Interviewer: What surface of the target does the binder cover?

Designer: The target is a phage ABA sandwich domain-containing protein from Paenibacillus. The minibinder covers an exposed strand edge and a largely hydrophobic patch beside it, flanked by acidic residues. Every structure and binding effect discussed here is a computed prediction, not a measurement.

Interviewer: The target sequence is MRDVDMDRLVVVDVLQREEDMVAGEDFIGLKEPSGEIRVFKPSQSMDDAMEVAKYVHLFEDGYILHYIKGAFTQKWIWQISRVTEDGIQGFTSGDTPALAICMACLLKSGLKK

The binder starts as SEEEEIKKRIKKLAKKINKMLKSGNYSFSEIEKLINEIAELIRKLDFDPDLRLEDEDGEFYVKLFLPQ

How do they meet?

Designer: The binder's first strand pairs with the target's through backbone hydrogen bonds, Leu51 to target Tyr67 and Leu53 to target Leu65. Its second helix runs from target Met46, Asp47 and Met50 across to Tyr67, Trp76 and Trp78.

Interviewer: All substitutions are in the binder, each trial building on the best design so far, the baseline. What does p.Asp55Leu do?

Designer: Predicted affinity increases, and this becomes the baseline. Asp55, on the first strand, lies against target Phe59 but brings its negative charge close to target Glu60. Leucine packs against both. The benefit probably comes from removing that repulsion and giving the aromatic ring a nonpolar neighbour.

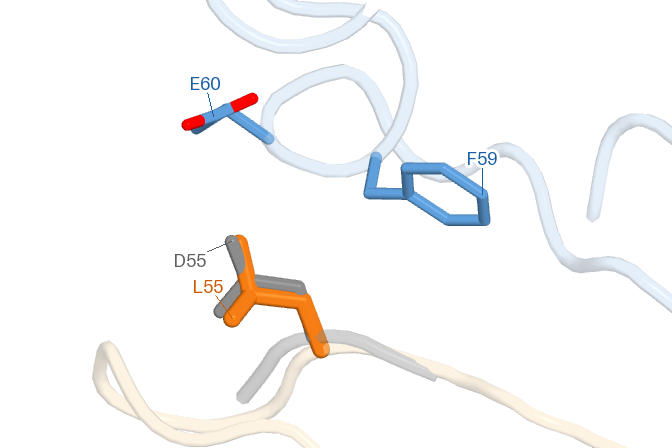
The p.Asp55Leu substitution beside target Phe59 and Glu60, with the old side chain gray, the new one orange and target residues blue. Throughout, dashed lines are the polar contacts of just the one model drawn; the description keeps to bonds found in a majority of the models.

Interviewer: What about p.Arg52Ile/p.Leu53Met?

Designer: The pair is predicted to be neutral, so the baseline stays. Isoleucine rests on target Ile64 and His66, as arginine does. Methionine keeps the backbone bond and packing with target Leu65 and also reaches Met46 and Met50, while binder Leu51 gains contact with target Tyr67. The extra packing brings no net advantage here.

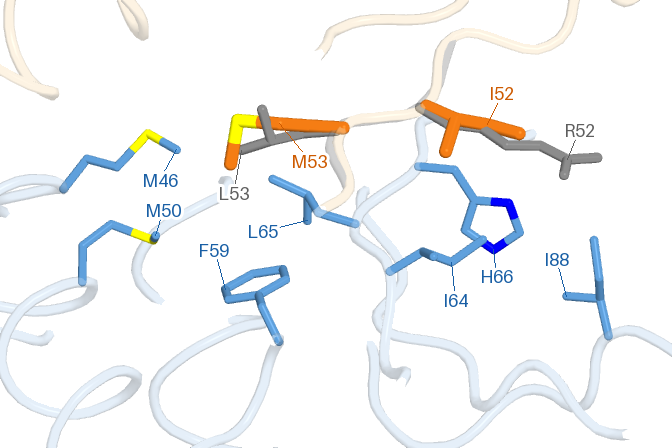
The p.Arg52Ile/p.Leu53Met substitutions with target Met46, Met50, Phe59, Ile64, Leu65, His66 and Ile88.

Interviewer: And p.Phe28Leu/p.Leu53Ala?

Designer: That design is predicted to bind far more weakly and is dropped. It has no reliable bound arrangement, so its contacts cannot be read. In the baseline, Phe28 on the second helix covers target Met46, Asp47 and Met50, and Leu53 meets target Leu65. Shrinking both plausibly hollows out the interface, though their shares cannot be separated.

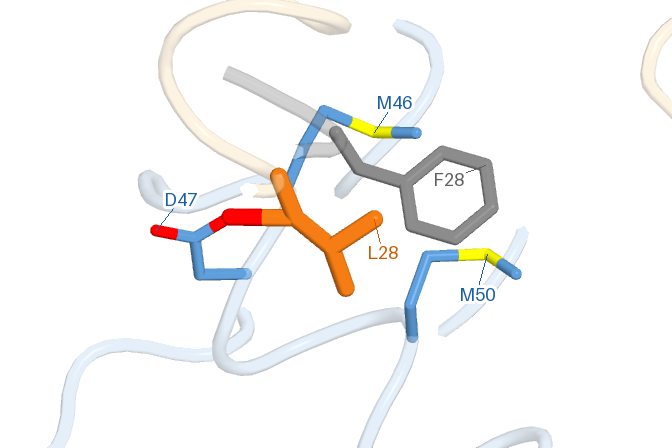
The p.Phe28Leu substitution with target Met46, Asp47 and Met50.

Interviewer: How does p.Glu30Gln fare?

Designer: Predicted affinity is essentially unchanged, and glutamate stays. Neither side chain at this second-helix position makes lasting contact with the target, which may be why losing the charge matters little.

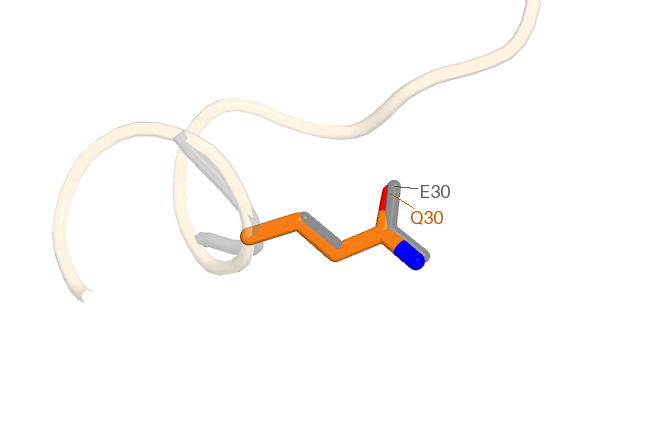
The p.Glu30Gln substitution, with no target residue near enough to draw.

Interviewer: What happens with p.Arg43Asp/p.Glu54Ile?

Designer: The modelled interaction gets weaker, so neither is kept. Arg43, on the second helix, hydrogen-bonds to target Tyr67 and lies against Trp76, whereas the short aspartate only grazes them. Position 54 packs against target Ile64 either way. The loss at 43 is the likelier cause, but this trial does not isolate it.

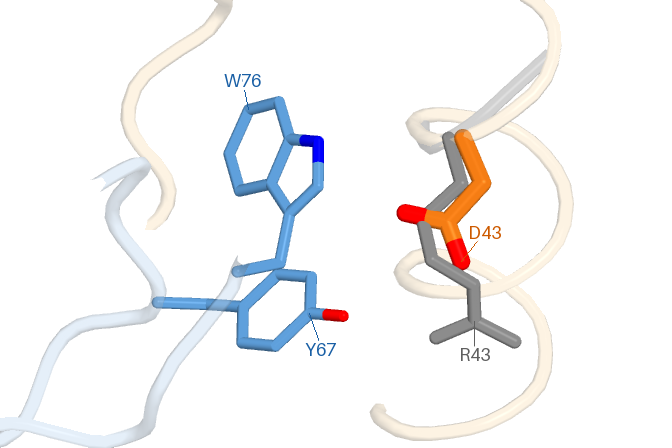
The p.Arg43Asp substitution with target Tyr67 and Trp76.

Interviewer: And p.Glu32Gln/p.Leu53His?

Designer: These are predicted to diminish binding sharply and are discarded. The model finds no convincing placement for the binder. In the baseline, Glu32 rests on target Met46 and Leu53 on target Leu65. Glutamine preserves glutamate's shape, so I suspect the polar histidine ring in hydrophobic surroundings, although either could contribute.

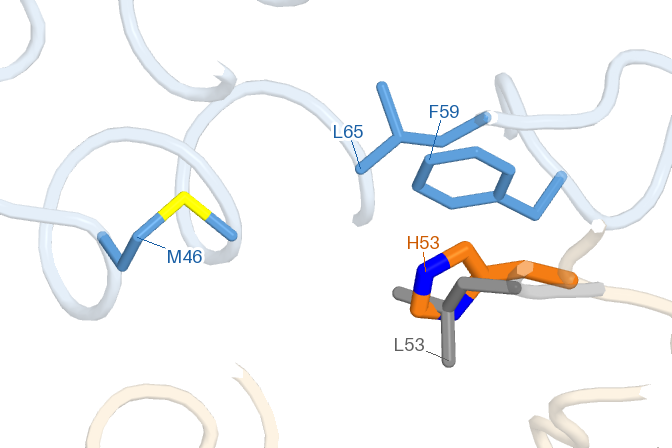
The p.Leu53His substitution with target Met46, Phe59 and Leu65.

Interviewer: What comes of p.Lys19Arg/p.Phe60Tyr?

Designer: The modelled interaction holds steady, and the baseline stands. Position 19, on the first helix, has no persistent target contact with either residue. On the second strand, Tyr60 packs against target Met50 and Phe59 just as phenylalanine does. Binder Ala39 also picks up target Trp78, without evident benefit.

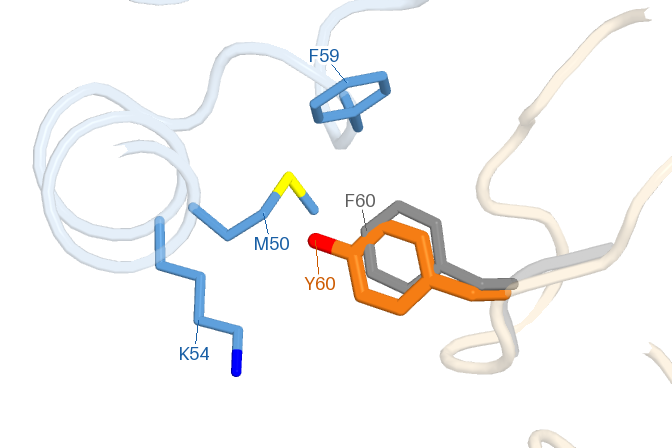
The p.Phe60Tyr substitution with target Met50, Lys54 and Phe59.

Interviewer: How about p.Phe28Ala/p.Leu53Phe?

Designer: Predicted affinity decreases steeply, and the pair is rejected. Yet Ala28 still touches target Met46, Asp47 and Met50 and keeps its backbone bond to Asp47, while Phe53 keeps its bond and packing with target Leu65. The contacts alone do not explain the drop. Perhaps a methyl group buries too little surface, or the rigid ring fits poorly at 53.

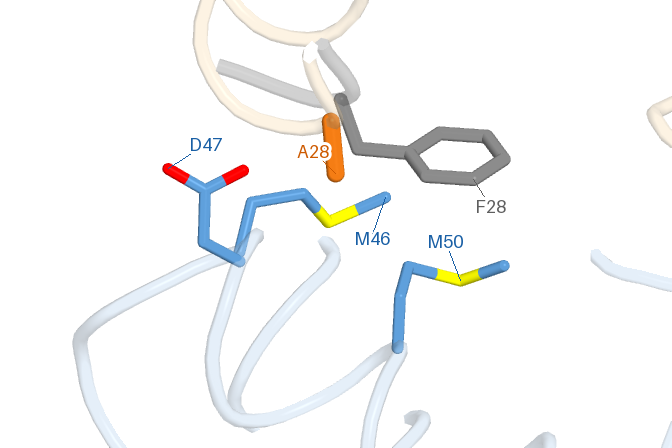
The p.Phe28Ala substitution with target Met46, Asp47 and Met50.

Interviewer: What does p.Leu51Asp/p.Leu55Thr do?

Designer: It is predicted to be strongly deleterious and goes no further. No dependable complex emerges. In the baseline, Leu51 pairs its backbone with target Tyr67, and Leu55 covers target Phe59 and Glu60. Aspartate could place a charge near the target's aromatic rings and favors strands poorly, while threonine offers less nonpolar surface. Either or both may be responsible.

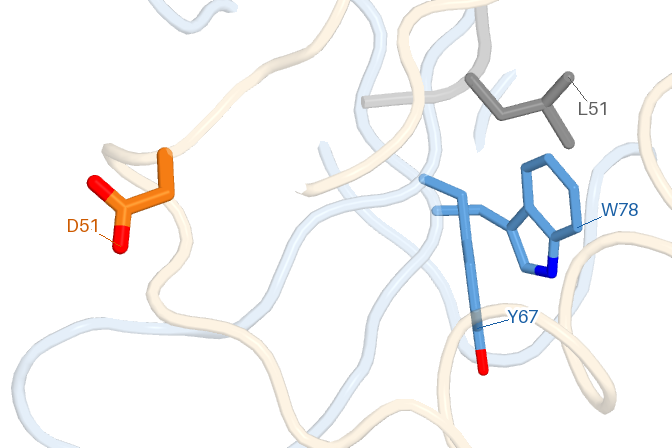
The p.Leu51Asp substitution, overlaid on the baseline's pose, with target Tyr67 and Trp78.

Interviewer: And p.Phe60Tyr alone?

Designer: It is predicted to be neutral, so phenylalanine remains. Both rings meet target Met50 and Phe59, suggesting that the added hydroxyl is tolerated but contributes little.

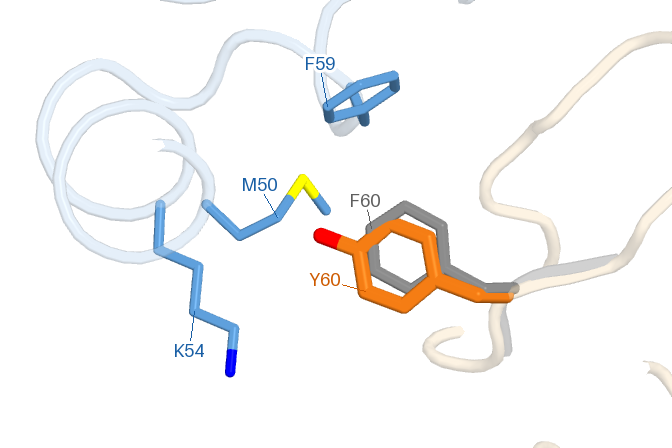
The p.Phe60Tyr substitution on its own, with target Met50, Lys54 and Phe59.

Interviewer: What about p.Leu53Met/p.Leu55Lys?

Designer: The design is predicted to bind about as tightly as the baseline, which stays. Met53 extends beyond target Leu65 to Met46, Met50 and Phe59, and binder Leu51 gains target Tyr67. Lys55 retains leucine's packing on target Phe59 and Glu60 and adds a salt bridge to Glu60. A positive charge thus seems acceptable there, at least alongside Met53.

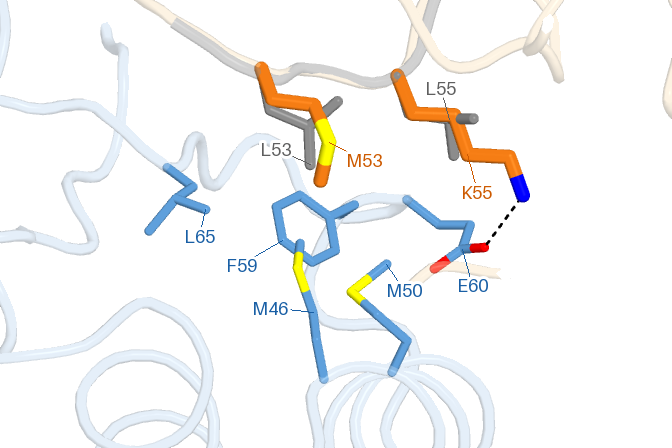
The p.Leu53Met/p.Leu55Lys substitutions with target Met46, Met50, Phe59, Glu60 and Leu65.

Interviewer: And p.Leu21Phe/p.Leu53Met?

Designer: Together they are predicted to boost binding, and both enter the baseline. Where leucine packs on target Leu65, Met53 also reaches Met46, Met50 and Phe59. Binder Ile35 gains target Pro97, and Ala39 gains target Trp78. Position 21, on the first helix, has no stable target contact before or after, but phenylalanine might alter the binder's internal packing. Since Met53's earlier pairings are neutral, the credit belongs to the combination.

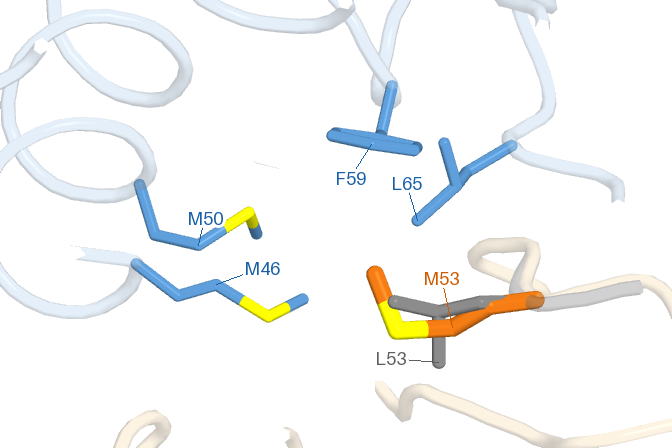
The p.Leu53Met substitution with target Met46, Met50, Phe59 and Leu65.

Interviewer: What does p.Arg52Ile do by itself?

Designer: Predicted affinity hardly moves, and arginine stays. Both side chains lie on target Ile64 and His66, so this contact apparently does not depend on a positive charge.

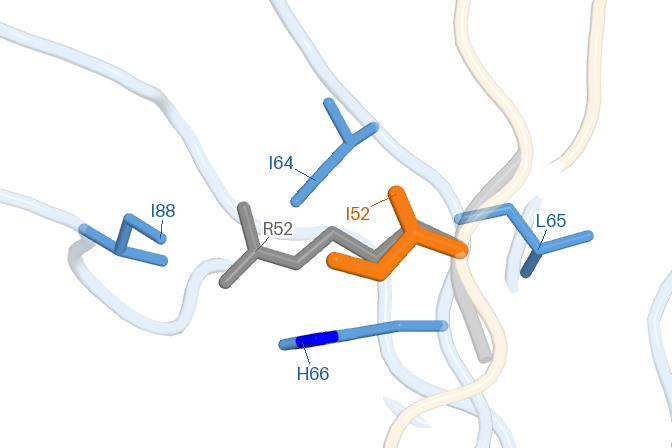
The p.Arg52Ile substitution with target Ile64, Leu65, His66 and Ile88.

Interviewer: How does p.Ser27Thr/p.Ser29Thr turn out?

Designer: The modelled interaction is much the same, so the serines remain. Loop position 27 only brushes target Asp47 in either form. At 29, near the start of the second helix, both residues hydrogen-bond to Asp47 through backbone and side chain. Threonine preserves the hydroxyl, and its methyl seems to add little.

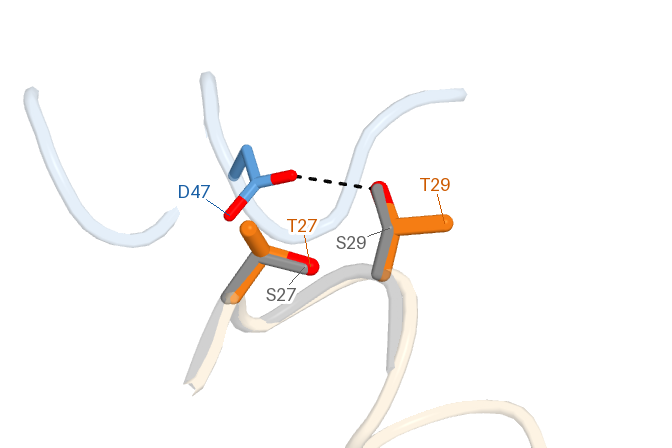
The p.Ser27Thr/p.Ser29Thr substitutions with target Asp47.

Interviewer: And p.Arg43Tyr/p.Asp50Thr?

Designer: This variant is predicted to bind more weakly and is set aside. Tyr43 keeps the packing on target Trp76 but loses the hydrogen bond to Tyr67. Asp50 skims target His66 and Ile68, and threonine only adds a faint touch on Tyr67. Binder Ala39 loses target Trp78, while binder Asp48 gains a salt bridge to target Lys69 and Pro49 meets target Trp76. As with aspartate at 43, the missing hydrogen bond is a plausible but unproven cause.

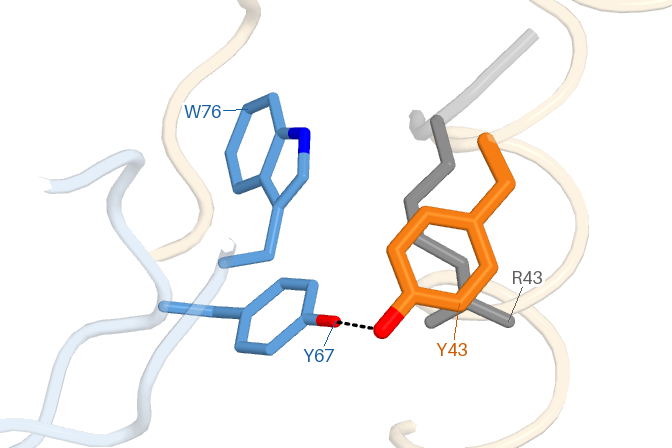
The p.Arg43Tyr substitution with target Tyr67 and Trp76.

Interviewer: What about p.Arg43Gln/p.Asp48Pro?

Designer: The modelled interaction gets stronger, and both are carried forward. Gln43 preserves arginine's hydrogen bond to target Tyr67 and its packing on Trp76, without the charge. In the loop before the first strand, Asp48 touches target Lys69 and Trp76, while proline keeps only Trp76. The contacts offer no clear explanation. Proline may stiffen the loop, but neither substitution is tested alone.

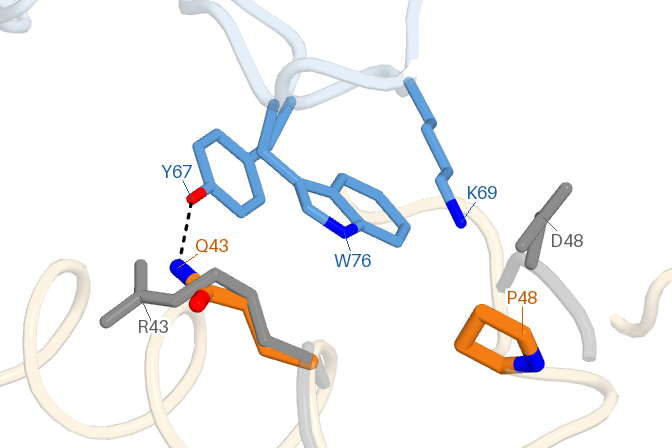
The p.Arg43Gln/p.Asp48Pro substitutions with target Tyr67, Lys69 and Trp76.

Interviewer: Which design comes out best overall?

Designer: The one carrying p.Leu21Phe/p.Arg43Gln/p.Asp48Pro/p.Leu53Met/p.Asp55Leu. It is predicted to bind far more tightly than the starting design, with a confidently modelled interface.

Its sequence is SEEEEIKKRIKKLAKKINKMFKSGNYSFSEIEKLINEIAELIQKLDFPPDLRMELEDGEFYVKLFLPQ

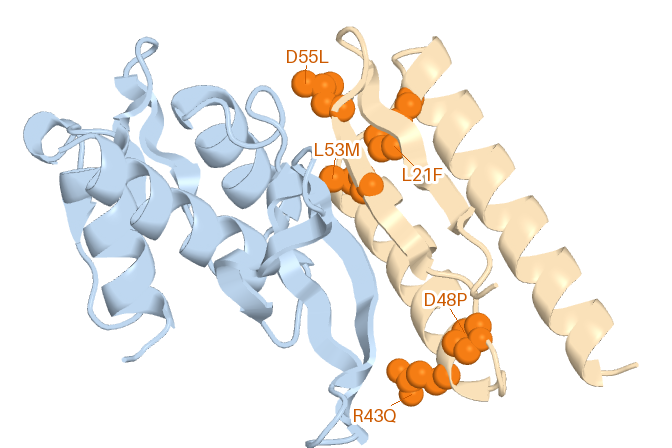
The final complex, with the target pale blue, the binder pale orange and side chains that differ from the start as orange spheres.

Interviewer: So what does this target want from a binder?

Designer: The predictions favor a strand paired with target Tyr67 and Leu65 through binder positions 51 and 53, surrounded by hydrophobic packing. That means leucine at 51, methionine or leucine at 53, phenylalanine at 28 and an aromatic ring at 60, the last three facing the patch around target Met46, Met50 and Phe59. Binder Ile35, Ala39 and Ile42, never varied, cover the area around target Tyr67, Trp76 and Trp78.

They also favor a small hydroxyl-bearing residue at 29 for target Asp47, a flexible hydrogen-bonding side chain at 43 for Tyr67, and leucine, or perhaps lysine, at 55 beside Glu60. Phe21 is favored together with Met53, and Pro48 together with Gln43, while positions 30 and 52 look tolerant.

They argue against aspartate at 55. With the caution that these are seen only in pairs, they also argue against shrinking 28, placing alanine or a ring at 53, putting aspartate at 51, and giving up the hydrogen bond at 43.